# Side-chain replacements in a nanobody against THEM4

The target was the acyl-coenzyme A thioesterase THEM4 from *Alicyclobacillus*.

Target sequence: MRSSMNPHGVDPLVLERSAVGTFSDYTGIRVIAIGETELEAELEIRPHHLNVAGILHGGVHATLLDSLMGLLVILQYPEDPVVTTNLNVHFTEPVSAGKLRAKAAFVHRGGRTMTVEGHVYSDDGRLCAFATGTFRVLNKSK

Starting nanobody, numbered sequentially along the chain: EVQLVESGGGVVQPGGSLRLSCAASGFSVEDAFLYWYRQAAGIERELIASILSERAIKYVKSVKGRFTISRDNSENTMYLQMNSLRAEDTGLYYCATLELLDGFFNVPLHWGQGTLVTVSS

Backbone model:
Amino acid sequence: MRSSMNPHGVDPLVLERSAVGTFSDYTGIRVIAIGETELEAELEIRPHHLNVAGILHGGVHATLLDSLMGLLVILQYPEDPVVTTNLNVHFTEPVSAGKLRAKAAFVHRGGRTMTVEGHVYSDDGRLCAFATGTFRVLNKSK
Amino acid sequence: EVQLVESGGGVVQPGGSLRLSCAASGFSVEDAFLYWYRQAAGIERELIASILSERAIKYVKSVKGRFTISRDNSENTMYLQMNSLRAEDTGLYYCATLELLDGFFNVPLHWGQGTLVTVSS
């Protein structure tokens, strides 16, 4: 019996490579949708994600955004190294529990520099963070 | 261990068709990023088609409308249906999958051995 709640294509391979005790395991990012020009991911907020004030650490938002926005570029250029060259994150509303939903999409693809945007929403649809970023696709030899 | 094995290459006349297969082991094609590349003699191999999800299937301009990438999850196999073949389609065809590692997005592709397609009259 297959569950329609299991996304196709990415999650088991990504989760299998995110072994216990790694950074990705501690962040808990799960890609849930892959489109031609956009990606979506989720993250269930856990106690280790919170700062001392009991709200989601800004670094968790940044990790979620950088990871998802970078993956969007990597999938287009799978042979070439991809590096983040700029990430500008704006934290809009605090959140302390529940599930985050992140979306990343291309803004512009010019040469080997890709401009990407990302947004993070809480369960109730409030915008918690957003980012713009640039990613460079490094030349492979030749 | 991740392995990919291509088959279905051969000699065909211009305008003909071939179907290439890429049998996968060590992972599920349903859960993977899958690519077809080709390499003509003396030229760098080029990405020609990808299936990243059911909603994210892409082709380069030179093959769009003639080639169809697909997968059969029950047989754990990816396919490339090639129609209206032209002499410039001659080359080695490779399937590949992208393995993502924790904290690093820039990882090597896993490659098959290649299967030769020759389009000649």
């Amino acid at each position: 019996m297959r569950s329609s709640m299991n996304p196709h294509g990415v999650d088991p391979l990504v989760l299998e490579r995110s072994a216990v005790g790694t950074f990705s395991d501690y962040t808990g990012i799960r890609v849930i949708a892959i489109g031609e020009t956009e990606l979506e991911a989720e993250l269930e907020i856990r106690p280790h994600h919170l700062n001392v004030a009991g709200i989601l650490h800004g670094g968790v938002h940044a990790t979620l955004l950088d990871s998802l926005m970078g993956l969007l570029v990597i999938l287009q250029y799978p042979e070439d190294p991809v590096v983040t060259t700029n990430l500008n994150v704006h934290f809009t509303e605090p959140v302390s529990a529940g599930k985050l939903r992140a979306k990343a999409a291309f803004v512009h693809r010019g040469g080997r520099t890709m401009t990407v945007e990302g947004h993070v929403y809480s369960d109730d649809g409030r915008l918690c963070a957003f980012a713009t970023g640039t990613f460079r696709v490094l030349n492979k030899s030749k | 261990e991740v392995q990919l094995v291509e088959s279905g290459g051969g000699v065909v006349q211009p305008g003909g068709s071939l179907r290439l297969s890429c049998a996968a082991s060590g992972f599920s094609v349903e859960d993977a990023f899958l690519y077809w590349y080709r390499q003509a003699a003396g030229i760098e191999r080029e990405l020609i088609a990808s299936i990243l999800s059911e909603r994210a299937i892409k082709y380069v301009k030179s093959v769009k409308g003639r080639f169809t990438i697909s997968r059969d999850n029950s047989e754990n196999t990816m396919y490339l249906q090639m129609n209206s073949l032209r002499a410039e389609d001659t080359g080695l065809y490779y399937c590949a999958t992208l393995e993502l590692l924790d904290g690093f997005f820039n990882v090597p592709l896993h490659w098959g051995q290649g299967t030769l397609v020759t389009v000649s009259s």

All structures and binding outcomes were computed predictions rather than measurements.

## Round 1

The nanobody received E to S at position 30 and D to G at position 31 in CDR1, with K to R at position 58 in CDR2. Computed binding went down sharply. Binder E30 had rested on target H8, and binder K58 had hydrogen-bonded to target Q76. The variant could not be placed reliably, leaving the cause unresolved, and the starting nanobody remained the parent sequence.

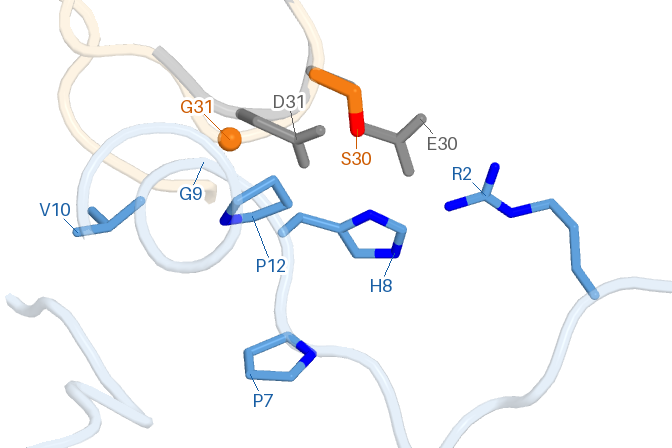
Binder replacements at 30 and 31, overlaid on the parent pose near target H8, V10 and P12, with old side chains gray, new ones orange and target residues blue. Throughout, dashed lines are the polar contacts of just the one model drawn; the text follows the consensus of the predictions, so the two can differ.

## Round 2

Two CDR3 replacements, E to V at position 99 and N to M at position 106, came out far behind in the prediction. Binder E99 had formed a salt bridge with target R17, whereas binder N106 had no stable partner. No dependable complex emerged, but losing the charge pair was a plausible cause.

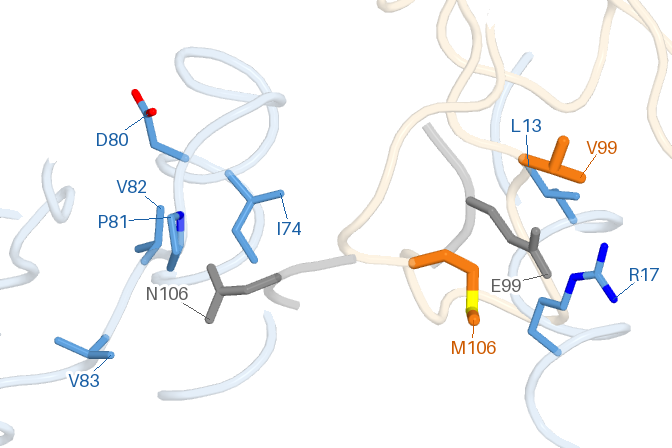
Binder replacements at 99 and 106, overlaid on the parent pose near target R17 and I74.

## Round 3

D to G at position 31 and K to R at position 58, now with F to I at position 105 in CDR3, left computed binding essentially unchanged. Binder R58 kept the hydrogen bond to target Q76, while binder I105 lost the phenylalanine's contact with target I74. This cast suspicion on the serine in round 1 without isolating it. The parent sequence was retained.

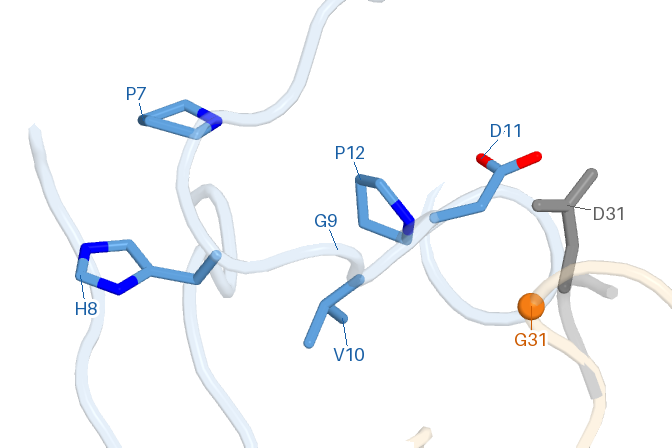
D to G at binder position 31, beside target V10, D11 and P12.

## Round 4

With D to G at position 31, plus L to I at position 100 and G to L at position 103 in CDR3, computed binding went up. The nanobody shifted, and its G31 formed a main-chain hydrogen bond with target L13. Binder I100 kept target L71 and added L15. Binder L103 reached target L15, I29 and S67, where glycine had only grazed target S24. Greater nonpolar burial probably helped, and all three replacements entered the parent sequence.

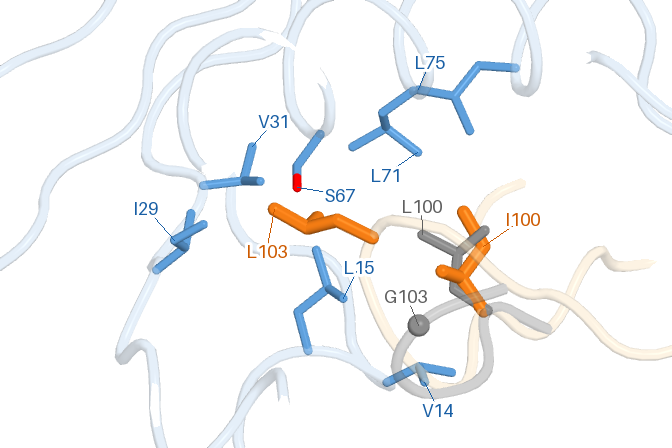
Binder replacements at 100 and 103, among target L15, I29, S67 and L71.

## Round 5

E to H at position 54 in CDR2, with L to Y at position 98 and I to F at position 100 in CDR3, came out behind in the prediction. Binder H54 gained a backbone hydrogen bond to target D11, and binder Y98 stayed on target P78. However, binder F100 lost target L15 and L71, and the altered pose lacked binder G31's hydrogen bond. The ring may have fitted poorly where an aliphatic side chain had sat.

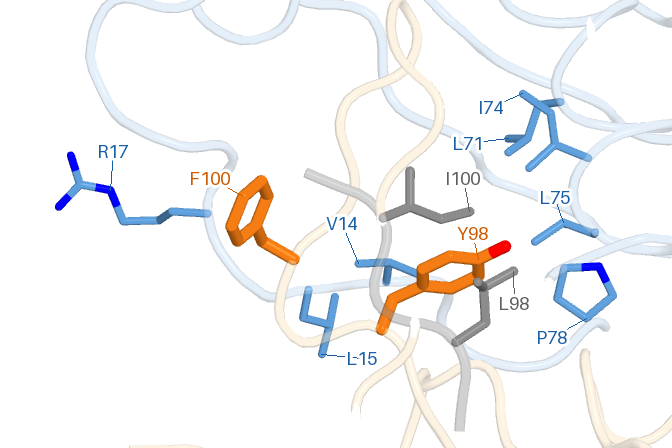
Binder replacements at 98 and 100, near target L15, R17, L71 and P78.

## Round 6

Computed binding fell steeply with E to S at position 30 and F to L at positions 33 (CDR1) and 104 (CDR3). Binder L33 kept target L75 but exchanged P12 and I34 for L15. Binder residue 104 moved from target S67 to G70 and I74, and binder G31 lost its hydrogen bond. The smaller side chains perhaps failed to support the earlier orientation.

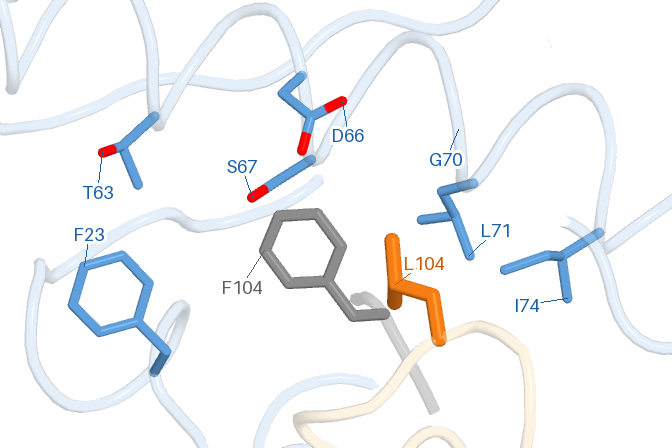
F to L at binder position 104, near target S67, G70 and I74.

## Round 7

R to E at position 55 in CDR2, L to D at position 103 and V to T at position 107 in CDR3 put the variant far behind in the prediction. In a displaced pose, binder E55 remained peripheral and binder T107 met target I74. Binder D103 left target L15, I29 and S67 for F23, consistent with the cost of burying a carboxylate in a largely nonpolar patch.

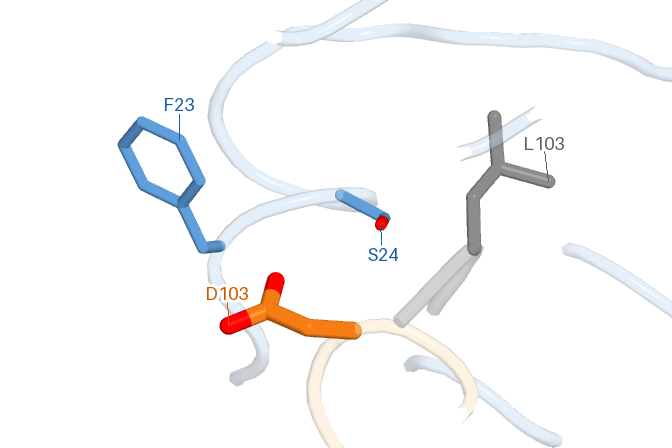
L to D at binder position 103, near target F23 and S24, with the parent overlaid on the new pose.

## Round 8

A to E at position 56 in CDR2, with L to Q at position 101 and D to N at position 102 in CDR3, sent computed binding far down. Binder A56 had lain against target I34 and G35, and binder D102 against target S24. Glutamate may have crowded the alanine's site, although no reliable model was available to show this.

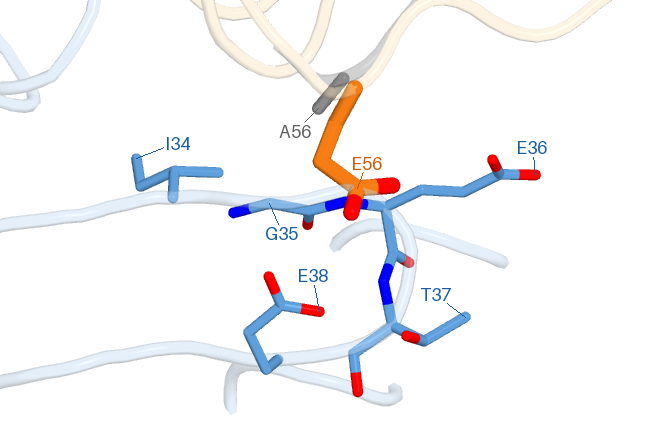
A to E at binder position 56, overlaid on the parent pose near target I34, G35 and E36.

## Round 9

Within CDR3, D to Q at position 102, L to I at position 103 and N to I at position 106 came out far behind in the prediction. The variant had no convincing placement. Isoleucine's branching near the backbone might have disturbed binder residue 103's fit against target L15 and I29, but the other replacements could equally have mattered.

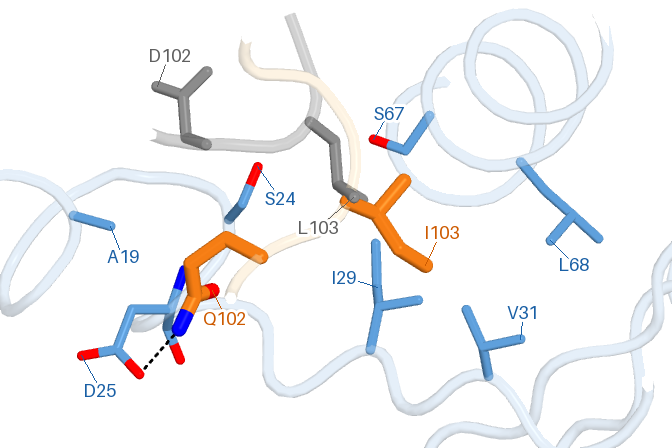
Binder replacements at 102 and 103, near target S24, I29 and S67.

## Round 10

After S to H at position 28 in CDR1, L to E at position 98 and F to H at position 104, computed binding dropped heavily. Binder L98 had covered target P78, and binder F104 had met target S67. Making both more polar may have weakened packing, though the new arrangement was uncertain.

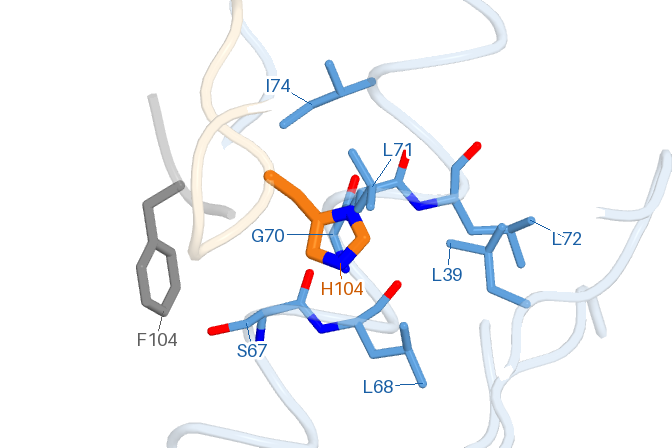
F to H at binder position 104, overlaid on the parent pose near target S67 and L71.

## Round 11

Pairing F to L at position 33 with K to Y at position 58 left the variant far behind in the prediction, without a trustworthy pose. Binder F33 had contacted target P12, I34 and L75, while binder K58 had bonded to target Q76. As in round 6, leucine at 33 accompanied a large loss, suggesting a role for the ring.

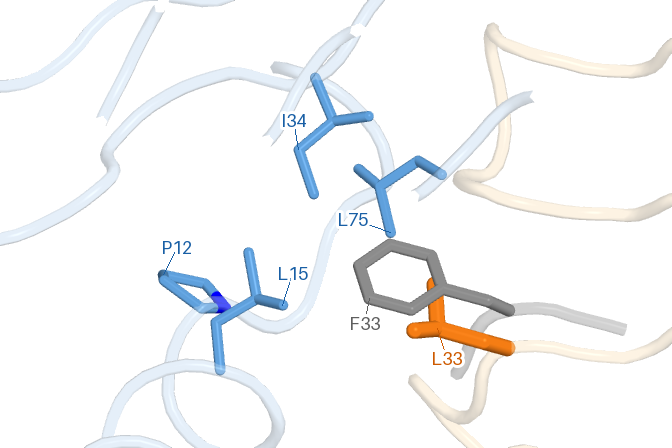
F to L at binder position 33, among target P12, I34 and L75.

## Round 12

S to N at position 28 and P to I at position 108 in CDR3 came out ahead in the prediction, and both joined the parent sequence. Neither position held a steady target contact before or after, so direct interactions did not explain the gain. As the pose moved, binder E99 regained its salt bridge with target R17 and binder L103 reached target V31. Binder G31 lost its hydrogen bond, and binder F104 left target S67. Removing proline may have let CDR3 rearrange.

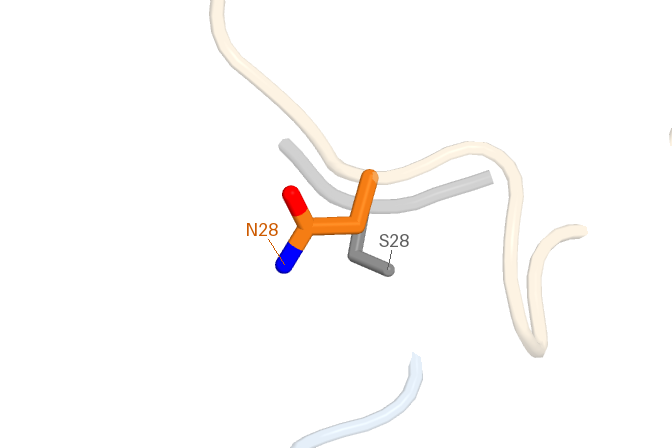
S to N at binder position 28, with no target residue near enough to draw.

## Round 13

The reversions I to L at position 100 and L to G at position 103 brought computed binding down. Binder residue 100 moved from target V14 to L71. Binder G103 gave up packing against target V14, I29 and V31, and its backbone hydrogen bond switched from target S67 to S24. Binder F104 slid onto target I29 and V31, abandoning F23, S24 and T63. The result supported I100 and L103 as a pair, and both stayed.

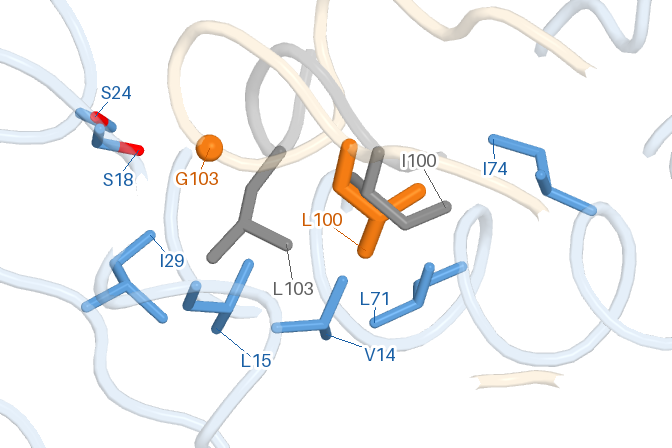
Binder replacements at 100 and 103, near target V14, S24, I29 and L71.

## Round 14

With R to Y at position 55, L to F at position 98 and F to H at position 104, computed binding went down sharply. No credible complex was obtained. Binder F104 had nestled against the target's helical residues F23, S24, T27 and T63. The smaller, more polar histidine had also featured in round 10, but both rounds changed binder L98 too.

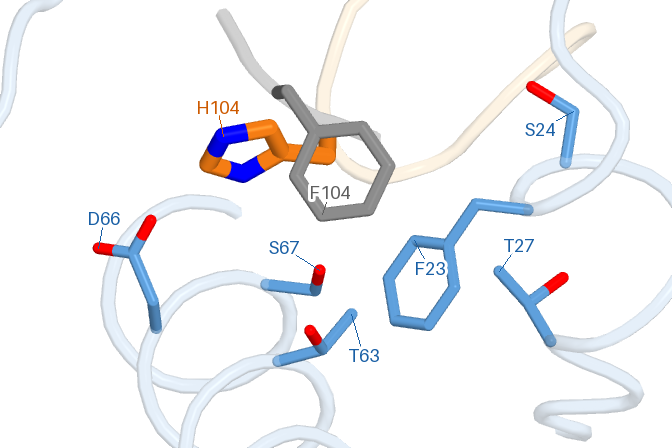
F to H at binder position 104, among target F23, S24, T27 and T63.

## Round 15

F to L at position 27 and A to D at position 32 in CDR1, with A to R at position 56, came out far behind in the prediction. Both CDR1 residues lost touch with target L13. Binder R56 hydrogen-bonded to the backbone of target G35 and E36, but the repositioned nanobody lost its links from K58 to target Q76 and from E99 to target R17. The new bonds apparently could not compensate.

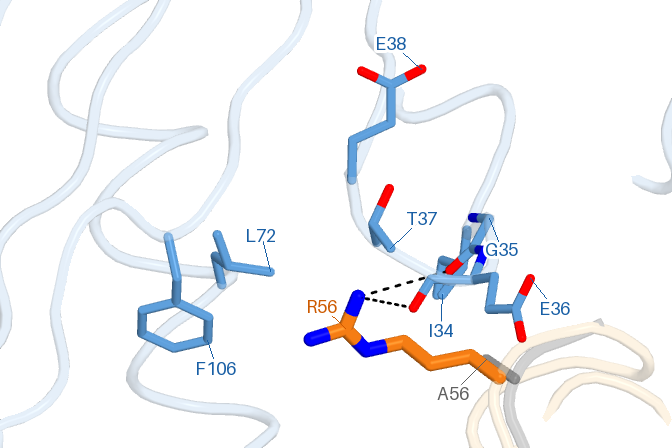
A to R at binder position 56, beside target I34, G35 and E36.

## Round 16

S to R at position 53 and I to V at position 57 in CDR2, with L to I at position 101, drove computed binding far down. Binder S53 had hydrogen-bonded to the backbone of target I34, and binder L101 had leaned on target R17. Arginine was possibly too bulky for the serine's site, although the variant's pose remained unresolved.

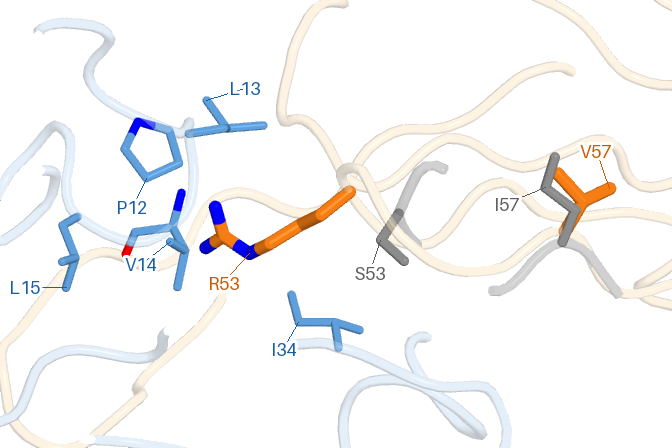
Binder replacements at 53 and 57, overlaid on the parent pose near target P12, L15 and I34.

## What the predictions favored

The best design came from round 12 and stood far ahead of the start in predicted binding, carrying N28, G31, I100, L103 and I108.

Final sequence: EVQLVESGGGVVQPGGSLRLSCAASGFNVEGAFLYWYRQAAGIERELIASILSERAIKYVKSVKGRFTISRDNSENTMYLQMNSLRAEDTGLYYCATLEILDLFFNVILHWGQGTLVTVSS

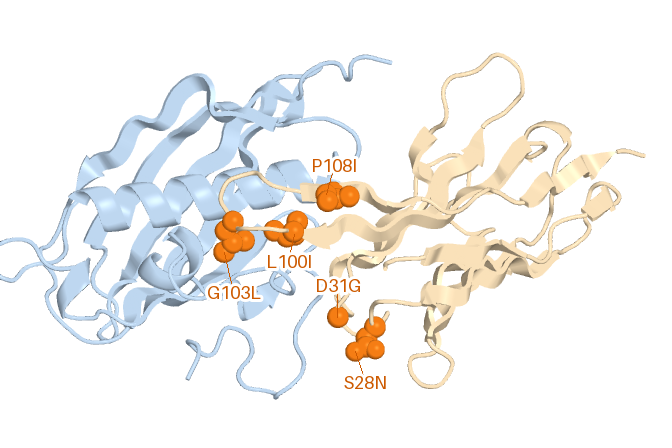
The final complex, with the target pale blue, the binder pale orange and side chains differing from the start as orange spheres.

The predictions favored a hydrophobic CDR3. Aliphatic I100 and L103 together covered target V14, I29 and V31, and were the best-supported pair. Aromatic binder F104 lay against target F23 and T63, and binder L98 against target P78. Binder F105 contacted target I74, V82 and F135, although isoleucine there had been tolerated in an early variant.

Around this core, the models favored aromatic binder F27 on target L13, aromatic binder F33 on target I34 and L75, and small binder residues at 53 and 56 beside target I34 and G35. Polar links joined acidic binder E99 to target R17 and a hydrogen-bond donor at binder position 58 to target Q76. Binder Y35 bonded to the backbone of target L75, and framework Y37, R45 and W111 surrounded target E79, but these four were never varied.

The predictions disfavored glycine or aspartate at binder position 103, loss of phenylalanine at 33 or 104, and long charged side chains at 53 or 56. Because every round combined replacements, each single-position preference remained an inference.